A nanobody against a FeoC-like regulator from Frischella

The target, a FeoC-like transcriptional regulator or one domain of it: MLLTNIYHYIELNGRVSLLNLTRHFHLKESAIKPMLEFWVRKGKLTAINLPVSACVTNKVCADCHECDPSALQFYQLND

The starting nanobody: QVQLVESGGGLVQAGGSLRLSCTASGRTDDIIETAWFRQAPGKEREFLATVLTFDGSTYYMDSVKGRFTISRDKGKNTVYLQMDSLKPEDTAVYYCTALDLERLSDQYWGQGTQVTVSS

This is the structural model for those sequences.
Amino acid sequence: MLLTNIYHYIELNGRVSLLNLTRHFHLKESAIKPMLEFWVRKGKLTAINLPVSACVTNKVCADCHECDPSALQFYQLND
Amino acid sequence: QVQLVESGGGLVQAGGSLRLSCTASGRTDDIIETAWFRQAPGKEREFLATVLTFDGSTYYMDSVKGRFTISRDKGKNTVYLQMDSLKPEDTAVYYCTALDLERLSDQYWGQGTQVTVSS
């Protein structure tokens, strides 16, 4: 099941970026984001958005104009 | 509890079409996803297609994309799998499964319906 596979992947991996989720599930952002927002609306996930300044000061992306915005959006379980 | 019953299986010539039905009964209000799987003899159960209740969006495995169509009739608690351009390799037992928001660790399964495609 696609919805439960997404939920359990985040449960297993803790805080997971939108970029990681799109790569892992082989889904475009436009497809997976409604599923993540469904879980957020149901109170099962929390969405966390980091500012672009986190890209500059966090060595996750060496050049912020090359940093994928979906690497700054994270999801984690509420419980 | 939720019970799922598949129907519409049978014998069909290669190139033919079948429509499978999956009817849900019981406490169906919290079903959030319904999907079709199949299992050929000696193989693992294979995901085919899914439909999400909250927006009706659909997703398919590449092997069936363009040939199979999943759809939902909310009023009849029924999900369909329209199978076109059938091939002998589509021969399998076809299962529907449903995910309940209140039982995320386990999903409901139907008993399956046999589809046989002759060459």
């Amino acid at each position: 099941m696609l919805l439960t596979n997404i939920y359990h992947y985040i449960e297993l991996n803790g805080r997971v970026s939108l970029l990681n989720l799109t790569r892992h599930f082989h889904l475009k952002e436009s497809a997976i984001k409604p599923m993540l927002e469904f879980w957020v609306r149901k109170g099962k996930l929390t969405a966390i958005n980091l500012p672009v300044s986190a890209c500059v000061t966090n060595k996750v992306c060496a050049d912020c104009h090359e940093c994928d915005p979906s690497a700054l959006q994270f999801y984690q379980l509420n419980d | 509890q939720v019970q799922l019953v598949e129907s519409g299986g049978g014998l069909v010539q290669a190139g033919g079409s079948l429509r499978l039905s999956c009817t849900a009964s019981g406490r169906t209000d919290d079903i959030i996803e319904t999907a079709w799987f199949r299992q050929a003899p000696g193989k693992e159960r294979e995901f085919l297609a899914t439909v999400l209740t909250f927006d009706g969006s659909t997703y398919y495995m590449d092997s069936v994309k363009g040939r199979f169509t999943i759809s939902r009739d909310k009023g009849k608690n029924t999900v369909y799998l329209q199978m076109d351009s059938l091939k002998p390799e589509d021969t399998a037992v076809y299962y529907c499964t449903a995910l309940d928001l209140e039982r995320l660790s386990d999903q409901y399964w139907g008993q399956g319906t046999q589809v046989t495609v002759s060459s």

Residues are numbered sequentially along each chain, without an antibody numbering scheme. The site comprised the target's N-terminal M1, a helical stretch from L2 to E11, and a second helical surface bearing P34, M35, F38, W39 and K42. At the start, the binder's I32, L52, F54 and Y59 covered largely nonpolar parts of it, E33 hydrogen-bonded to the backbone of target L2 and L3, and CDR3 reached target M1, T4, H8, W39 and K42.

All structures and outcomes here were computed by a structure prediction model, and none was measured. Each variant was made from the running best and compared with it.

What S105R/Q107L produced was tighter predicted binding. The binder's S105, in CDR3, had made no lasting contact, whereas the long, positively charged arginine formed a salt bridge with target E11. Leucine at 107 lay against target M1, as glutamine had. The new charge pair is a plausible source of the gain, although the substitutions were not separated. Both were carried forward.

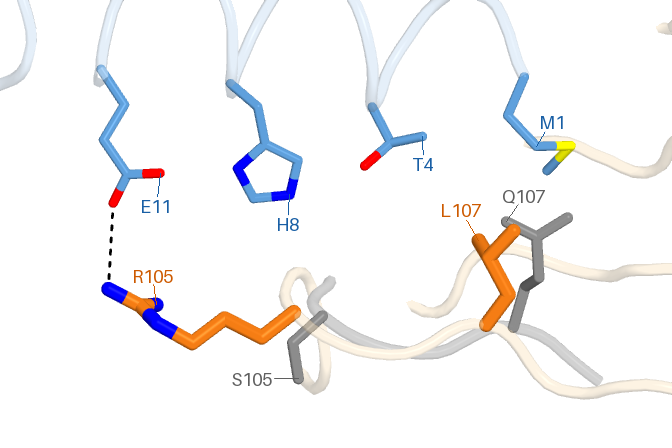
S105R/Q107L near target M1, H8 and E11, with old side chains gray, new ones orange and target residues blue. The close-ups each come from a single predicted structure, whose polar contacts are dashed; the text goes by what most predictions agree on, which may be fewer bonds.

The model indicated that I32E/L99R greatly weakened the interface. In CDR1, I32 had rested against target L3, F38 and W39, and in CDR3, L99 against target L3 and T4. The binder adopted a different pose, with E32 hydrogen-bonded to target H8 and R99 to target T4 and N5. These polar bonds apparently could not repay the loss of nonpolar packing, and the variant was dropped.

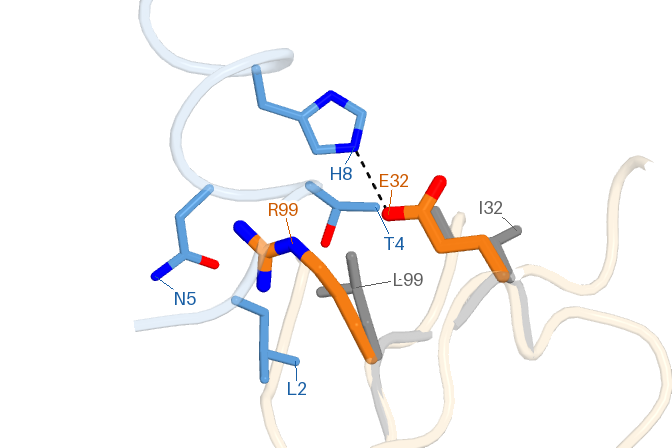
I32E/L99R by target L2, T4, N5 and H8, with the old binder laid onto the new pose.

When T97N/L99F/L104R was put into CDR3, predicted affinity fell steeply, and the model could not place the binder reliably. T97 had only grazed target M1, but L104 had lain against target Y7 and W39 while making a backbone hydrogen bond with H8. A charge beside those rings may have been costly, as may a bulky phenylalanine near target L3 and T4.

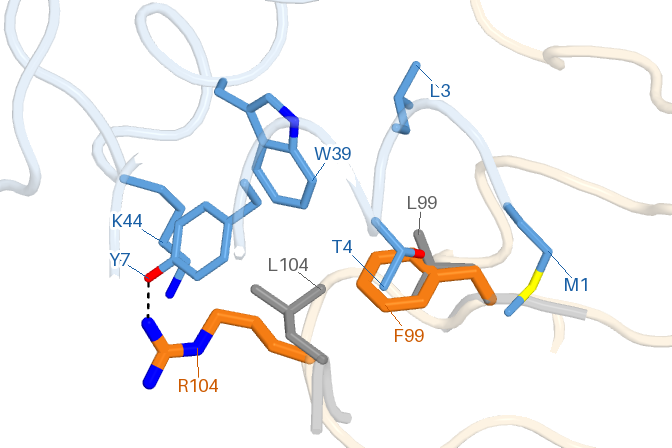
L99F/L104R with target L3, T4, Y7 and W39.

Taken together, the substitutions in Y59F/L99V appeared to favor binding in the model. In CDR2, F59 kept the tyrosine's contacts with target L2, L27 and M35, a nonpolar patch with little evident use for a hydroxyl. The smaller V99 stayed against target T4 and exchanged L3 for M1. The contacts do not reveal which change mattered more. Both joined the running best.

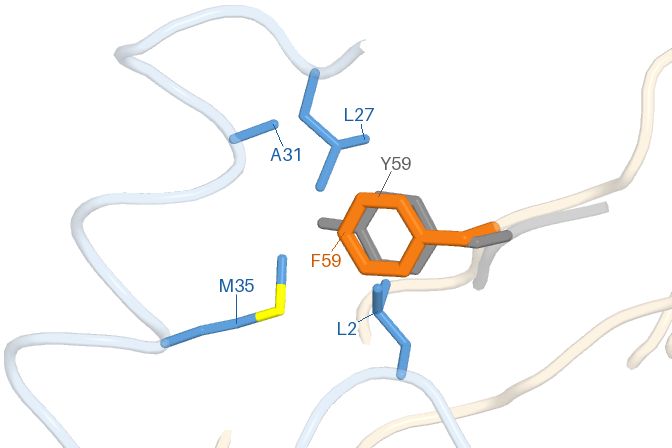
Y59F beside target L2, L27, A31 and M35.

In this binder, F54Q/V99A/L107I sharply reduced predicted binding and left no credible pose. The ring of F54, in CDR2, had spanned target L3, P34, M35 and F38, a surface that polar glutamine would be expected to cover poorly. Alanine also offered less to target M1 and T4 than V99 had, while the change at 107 reshaped another contact with M1.

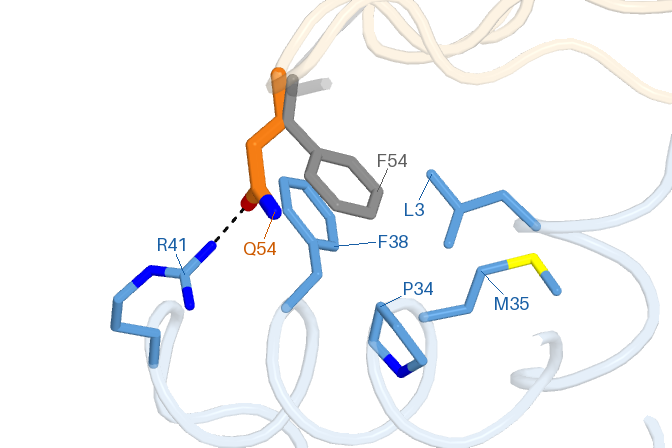
F54Q with target L3, P34, M35 and F38.

Under F54N/L104M, predicted binding was worse, and the pose changed. N54 held no persistent contact where the phenylalanine had covered a broad patch. M104 left target Y7 and W39 for T4 and H8, and its backbone hydrogen bond moved from target H8 to N5. Both original side chains may have helped fix the binder's orientation, and both were retained.

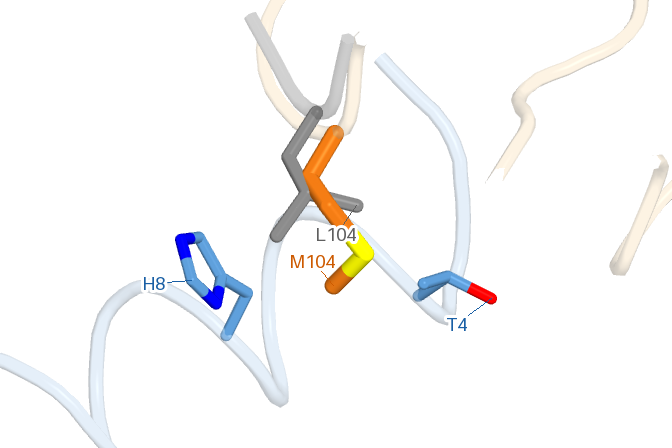
L104M near target T4 and H8, with the old binder laid onto the new pose.

What E33G/L104V yielded was much weaker predicted binding, with no dependable placement. In CDR1, E33 had lain along target M1, L2 and L3 and hydrogen-bonded to the backbone of the latter two. The start of a helix exposes backbone NH groups that suit a carboxylate, and glycine has no side chain to offer them. Valine at 104 may also have been too short to bridge target Y7 and W39.

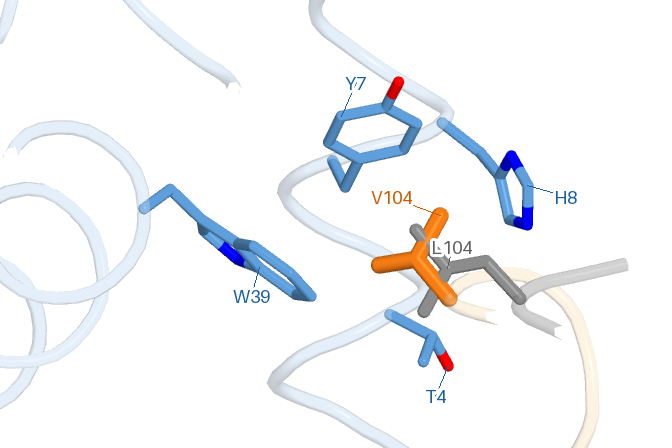
L104V with target T4, Y7, H8 and W39.

According to the model, L52I/F54Y weakened the interface. In CDR2, I52 met target L3 and M35 just as leucine had. Y54 kept target L3 and F38 and hydrogen-bonded to the backbone of P34, but no longer packed against P34 or M35. Elsewhere, the binder's E33 gained hydrogen bonds to target T4, and its F37 met target M1 while L107 lost it. Close packing at 54 may have been worth more than the added bonds, though the altered branching at 52 could also have contributed.

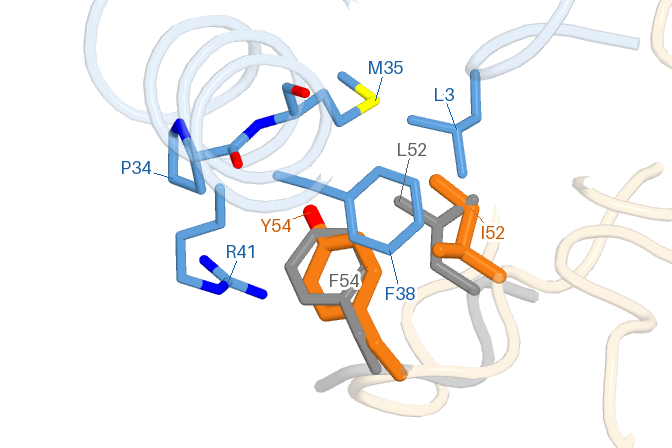
L52I/F54Y against target L3, P34, M35 and F38.

With E33D/F59I in the binder, predicted affinity dropped a long way, and the model found no convincing arrangement. Each substitution preserved chemical class but changed shape. Aspartate, a methylene shorter than glutamate, may not have reached the backbone of target L2 and L3, and isoleucine lacked the flat ring that had met target L2, L27 and M35.

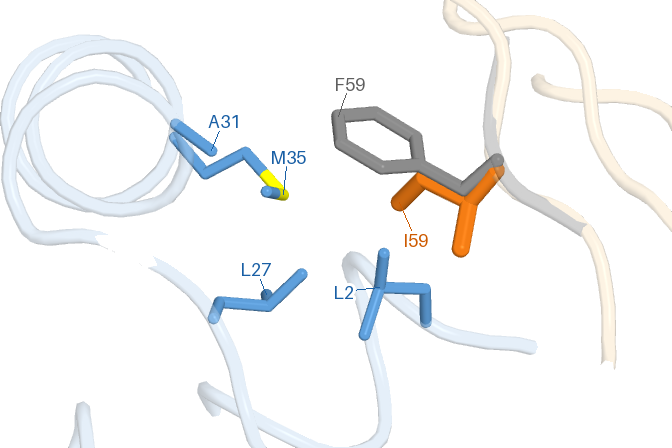
F59I by target L2, L27 and M35, with the variant laid onto the earlier design's pose.

As a pair, A98K/L104S appeared strongly to disfavor modelled binding, and the binder's position became uncertain. A98 had been at the margin of target M1, where a long, charged lysine might be hard to accommodate. Small, polar serine removed most of the side chain that had met target Y7 and W39.

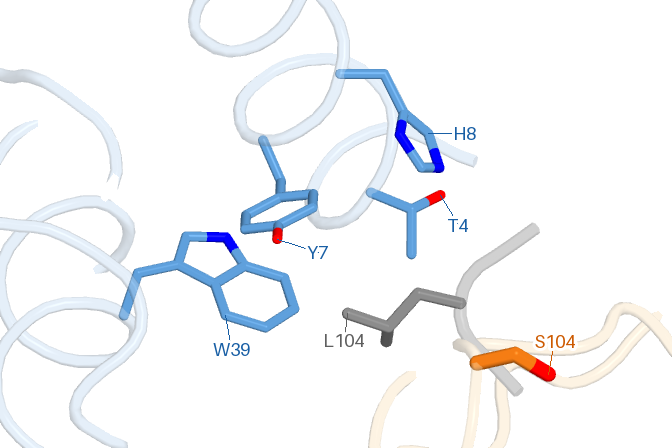
L104S by target Y7, H8 and W39, with the variant laid onto the earlier design's pose.

In this background, I32M/T97N/L107V greatly reduced predicted binding, again without a trustworthy pose. Methionine is nonpolar but unbranched and flexible, and may have fitted target L3, F38 and W39 less snugly than I32. The other substitutions lay near target M1. T97N had also been present in an earlier variant that lost its pose, so the cost cannot be assigned to position 32 alone.

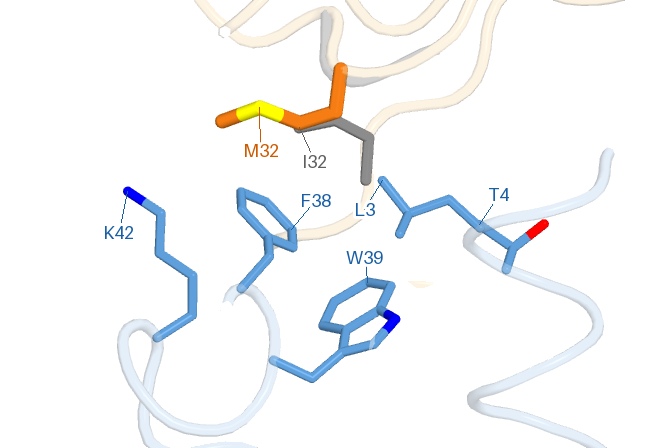
I32M by target L3, F38 and W39, with the variant laid onto the earlier design's pose.

Under L101E/R105Y, binding was predicted to be worse. In CDR3, L101 had touched target W39 and K42, but glutamate formed no stable contact, despite the lysine's opposite charge. Y105 lay against target H8 and hydrogen-bonded to it, giving up the salt bridge to E11. That exchange apparently did not cover the combined losses, and L101 and R105 stayed.

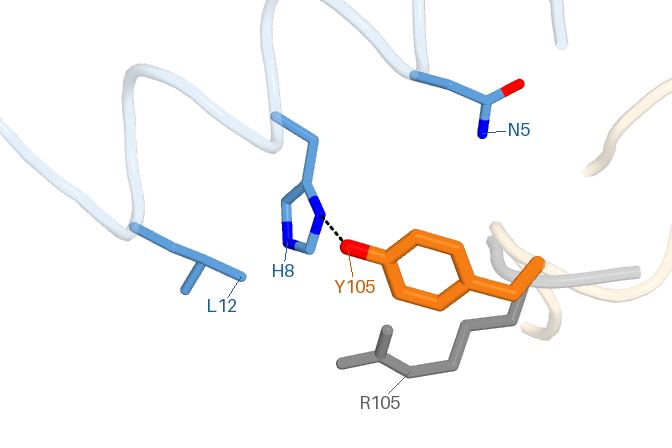
R105Y near target N5, H8 and L12, with the old binder laid onto the new pose.

The product of E33D/F59P/V99M was far weaker predicted binding and an unresolved pose. The carboxylate facing the backbone of target L2 and L3 was again shortened. Proline removed the ring from target L2, L27 and M35 and may have distorted the binder's backbone, while methionine put a longer chain beside target M1 and T4. Any of these could have been responsible.

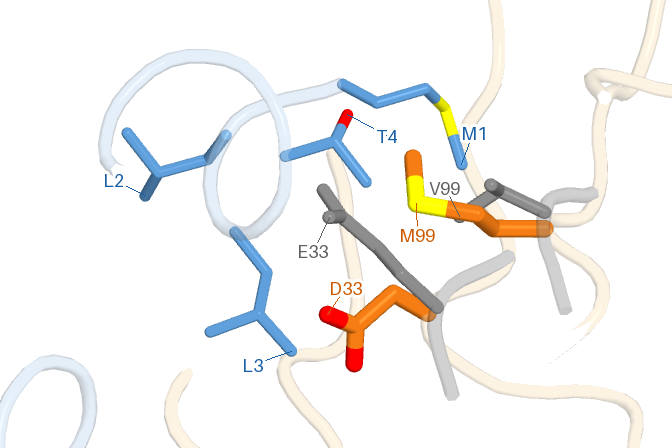
E33D/V99M by target M1, L2, L3 and T4, with the variant laid onto the earlier design's pose.

The model indicated that L101F/R103D/L107T strengthened the interface. F101 kept target W39 and K42 and extended to K44, consistent with a broad ring lying against tryptophan and the aliphatic stems of lysines. Position 103 had no sustained contact before or after, and T107 let go of target M1. Meanwhile, the binder's framework residue F37 met M1, and E33 added hydrogen bonds to target T4. Those additions had also accompanied L52I/F54Y, so they did not guarantee a gain. The larger ring is a reasonable but unisolated explanation, and all three substitutions were carried forward.

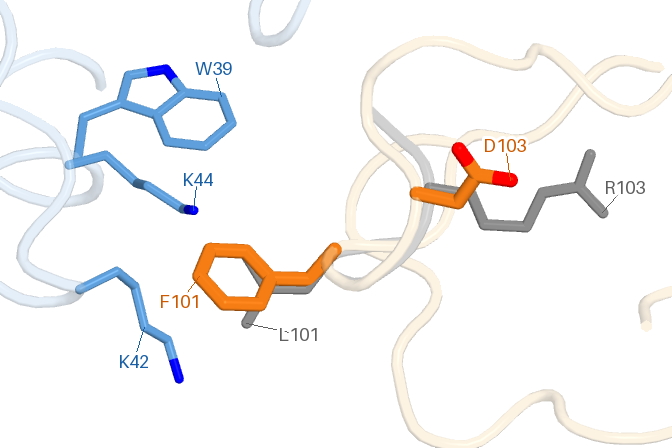
L101F/R103D with target W39, K42 and K44.

When I32L/F54L/R105Q was introduced, predicted affinity fell heavily, and no pose could be assigned with confidence. The leucines preserved nonpolar character but changed the shapes presented to target L3 and F38, and neutral glutamine could not form the salt bridge with target E11. The result suggests that shape, charge or both mattered beyond simple hydrophobicity.

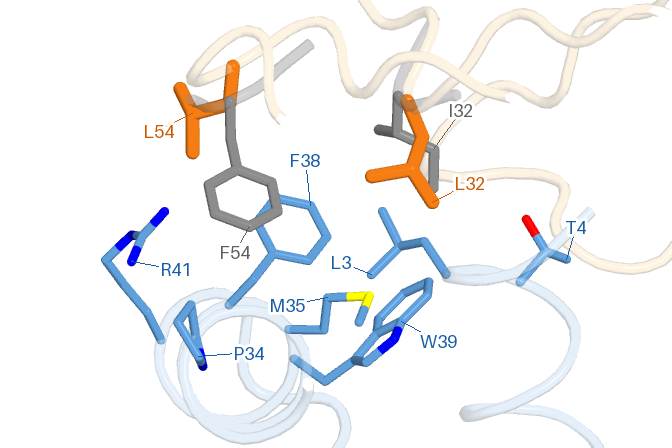
I32L/F54L by target L3, M35, F38 and W39, with the variant laid onto the earlier design's pose.

Considered together, the changes in I32L/L104H appeared markedly to disfavor predicted binding. L32 touched target T4 in place of L3, F38 and W39, and H104 lay against target H8 without the former backbone hydrogen bond or the contacts with Y7 and W39. The binder's F37 and F47 also lost target M1, and its L52 lost target L3. Changing both residues that flanked target W39 seems to have loosened the wider interface.

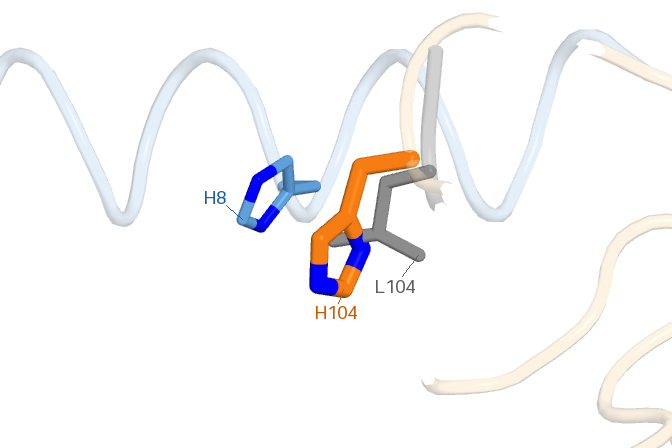
L104H beside target H8, with the old binder laid onto the new pose.

The best design overall was therefore the L101F/R103D/L107T variant, which differed from the start by Y59F/L99V/L101F/R103D/S105R/Q107T. Its modelled interface was confident, and its predicted binding was far better than that of the starting nanobody.

Its sequence: QVQLVESGGGLVQAGGSLRLSCTASGRTDDIIETAWFRQAPGKEREFLATVLTFDGSTFYMDSVKGRFTISRDKGKNTVYLQMDSLKPEDTAVYYCTAVDFEDLRDTYWGQGTQVTVSS

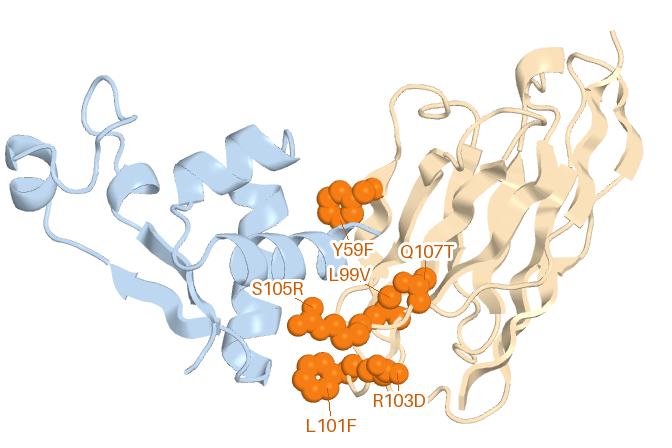
The final complex, with the target pale blue, the binder pale orange and side chains that differ from the start as orange spheres.

For this target, the predictions favor a closely fitted nonpolar core. In the binder, that meant isoleucine at 32 against target L3, F38 and W39, leucine at 52 against L3 and M35, phenylalanine at 54 across L3, P34, M35 and F38, and leucine at 104 against Y7 and W39. They also favor phenylalanine at 59 for target L2, L27 and M35, phenylalanine at 101 for W39, K42 and K44, and a compact valine at 99 beside M1 and T4. The preferred polar partners were glutamate at 33 for the start of the target's first helix and arginine at 105 for target E11. Direct contact from binder positions 103 and 107 appeared unnecessary.

The predictions argue against placing charged or polar side chains in the core, shortening the glutamate at 33, or giving up packing for extra hydrogen bonds. Every variant that altered binder position 32, 33, 54 or 104 fared worse, even with conservative replacements, though each carried other substitutions and these preferences remain inferences.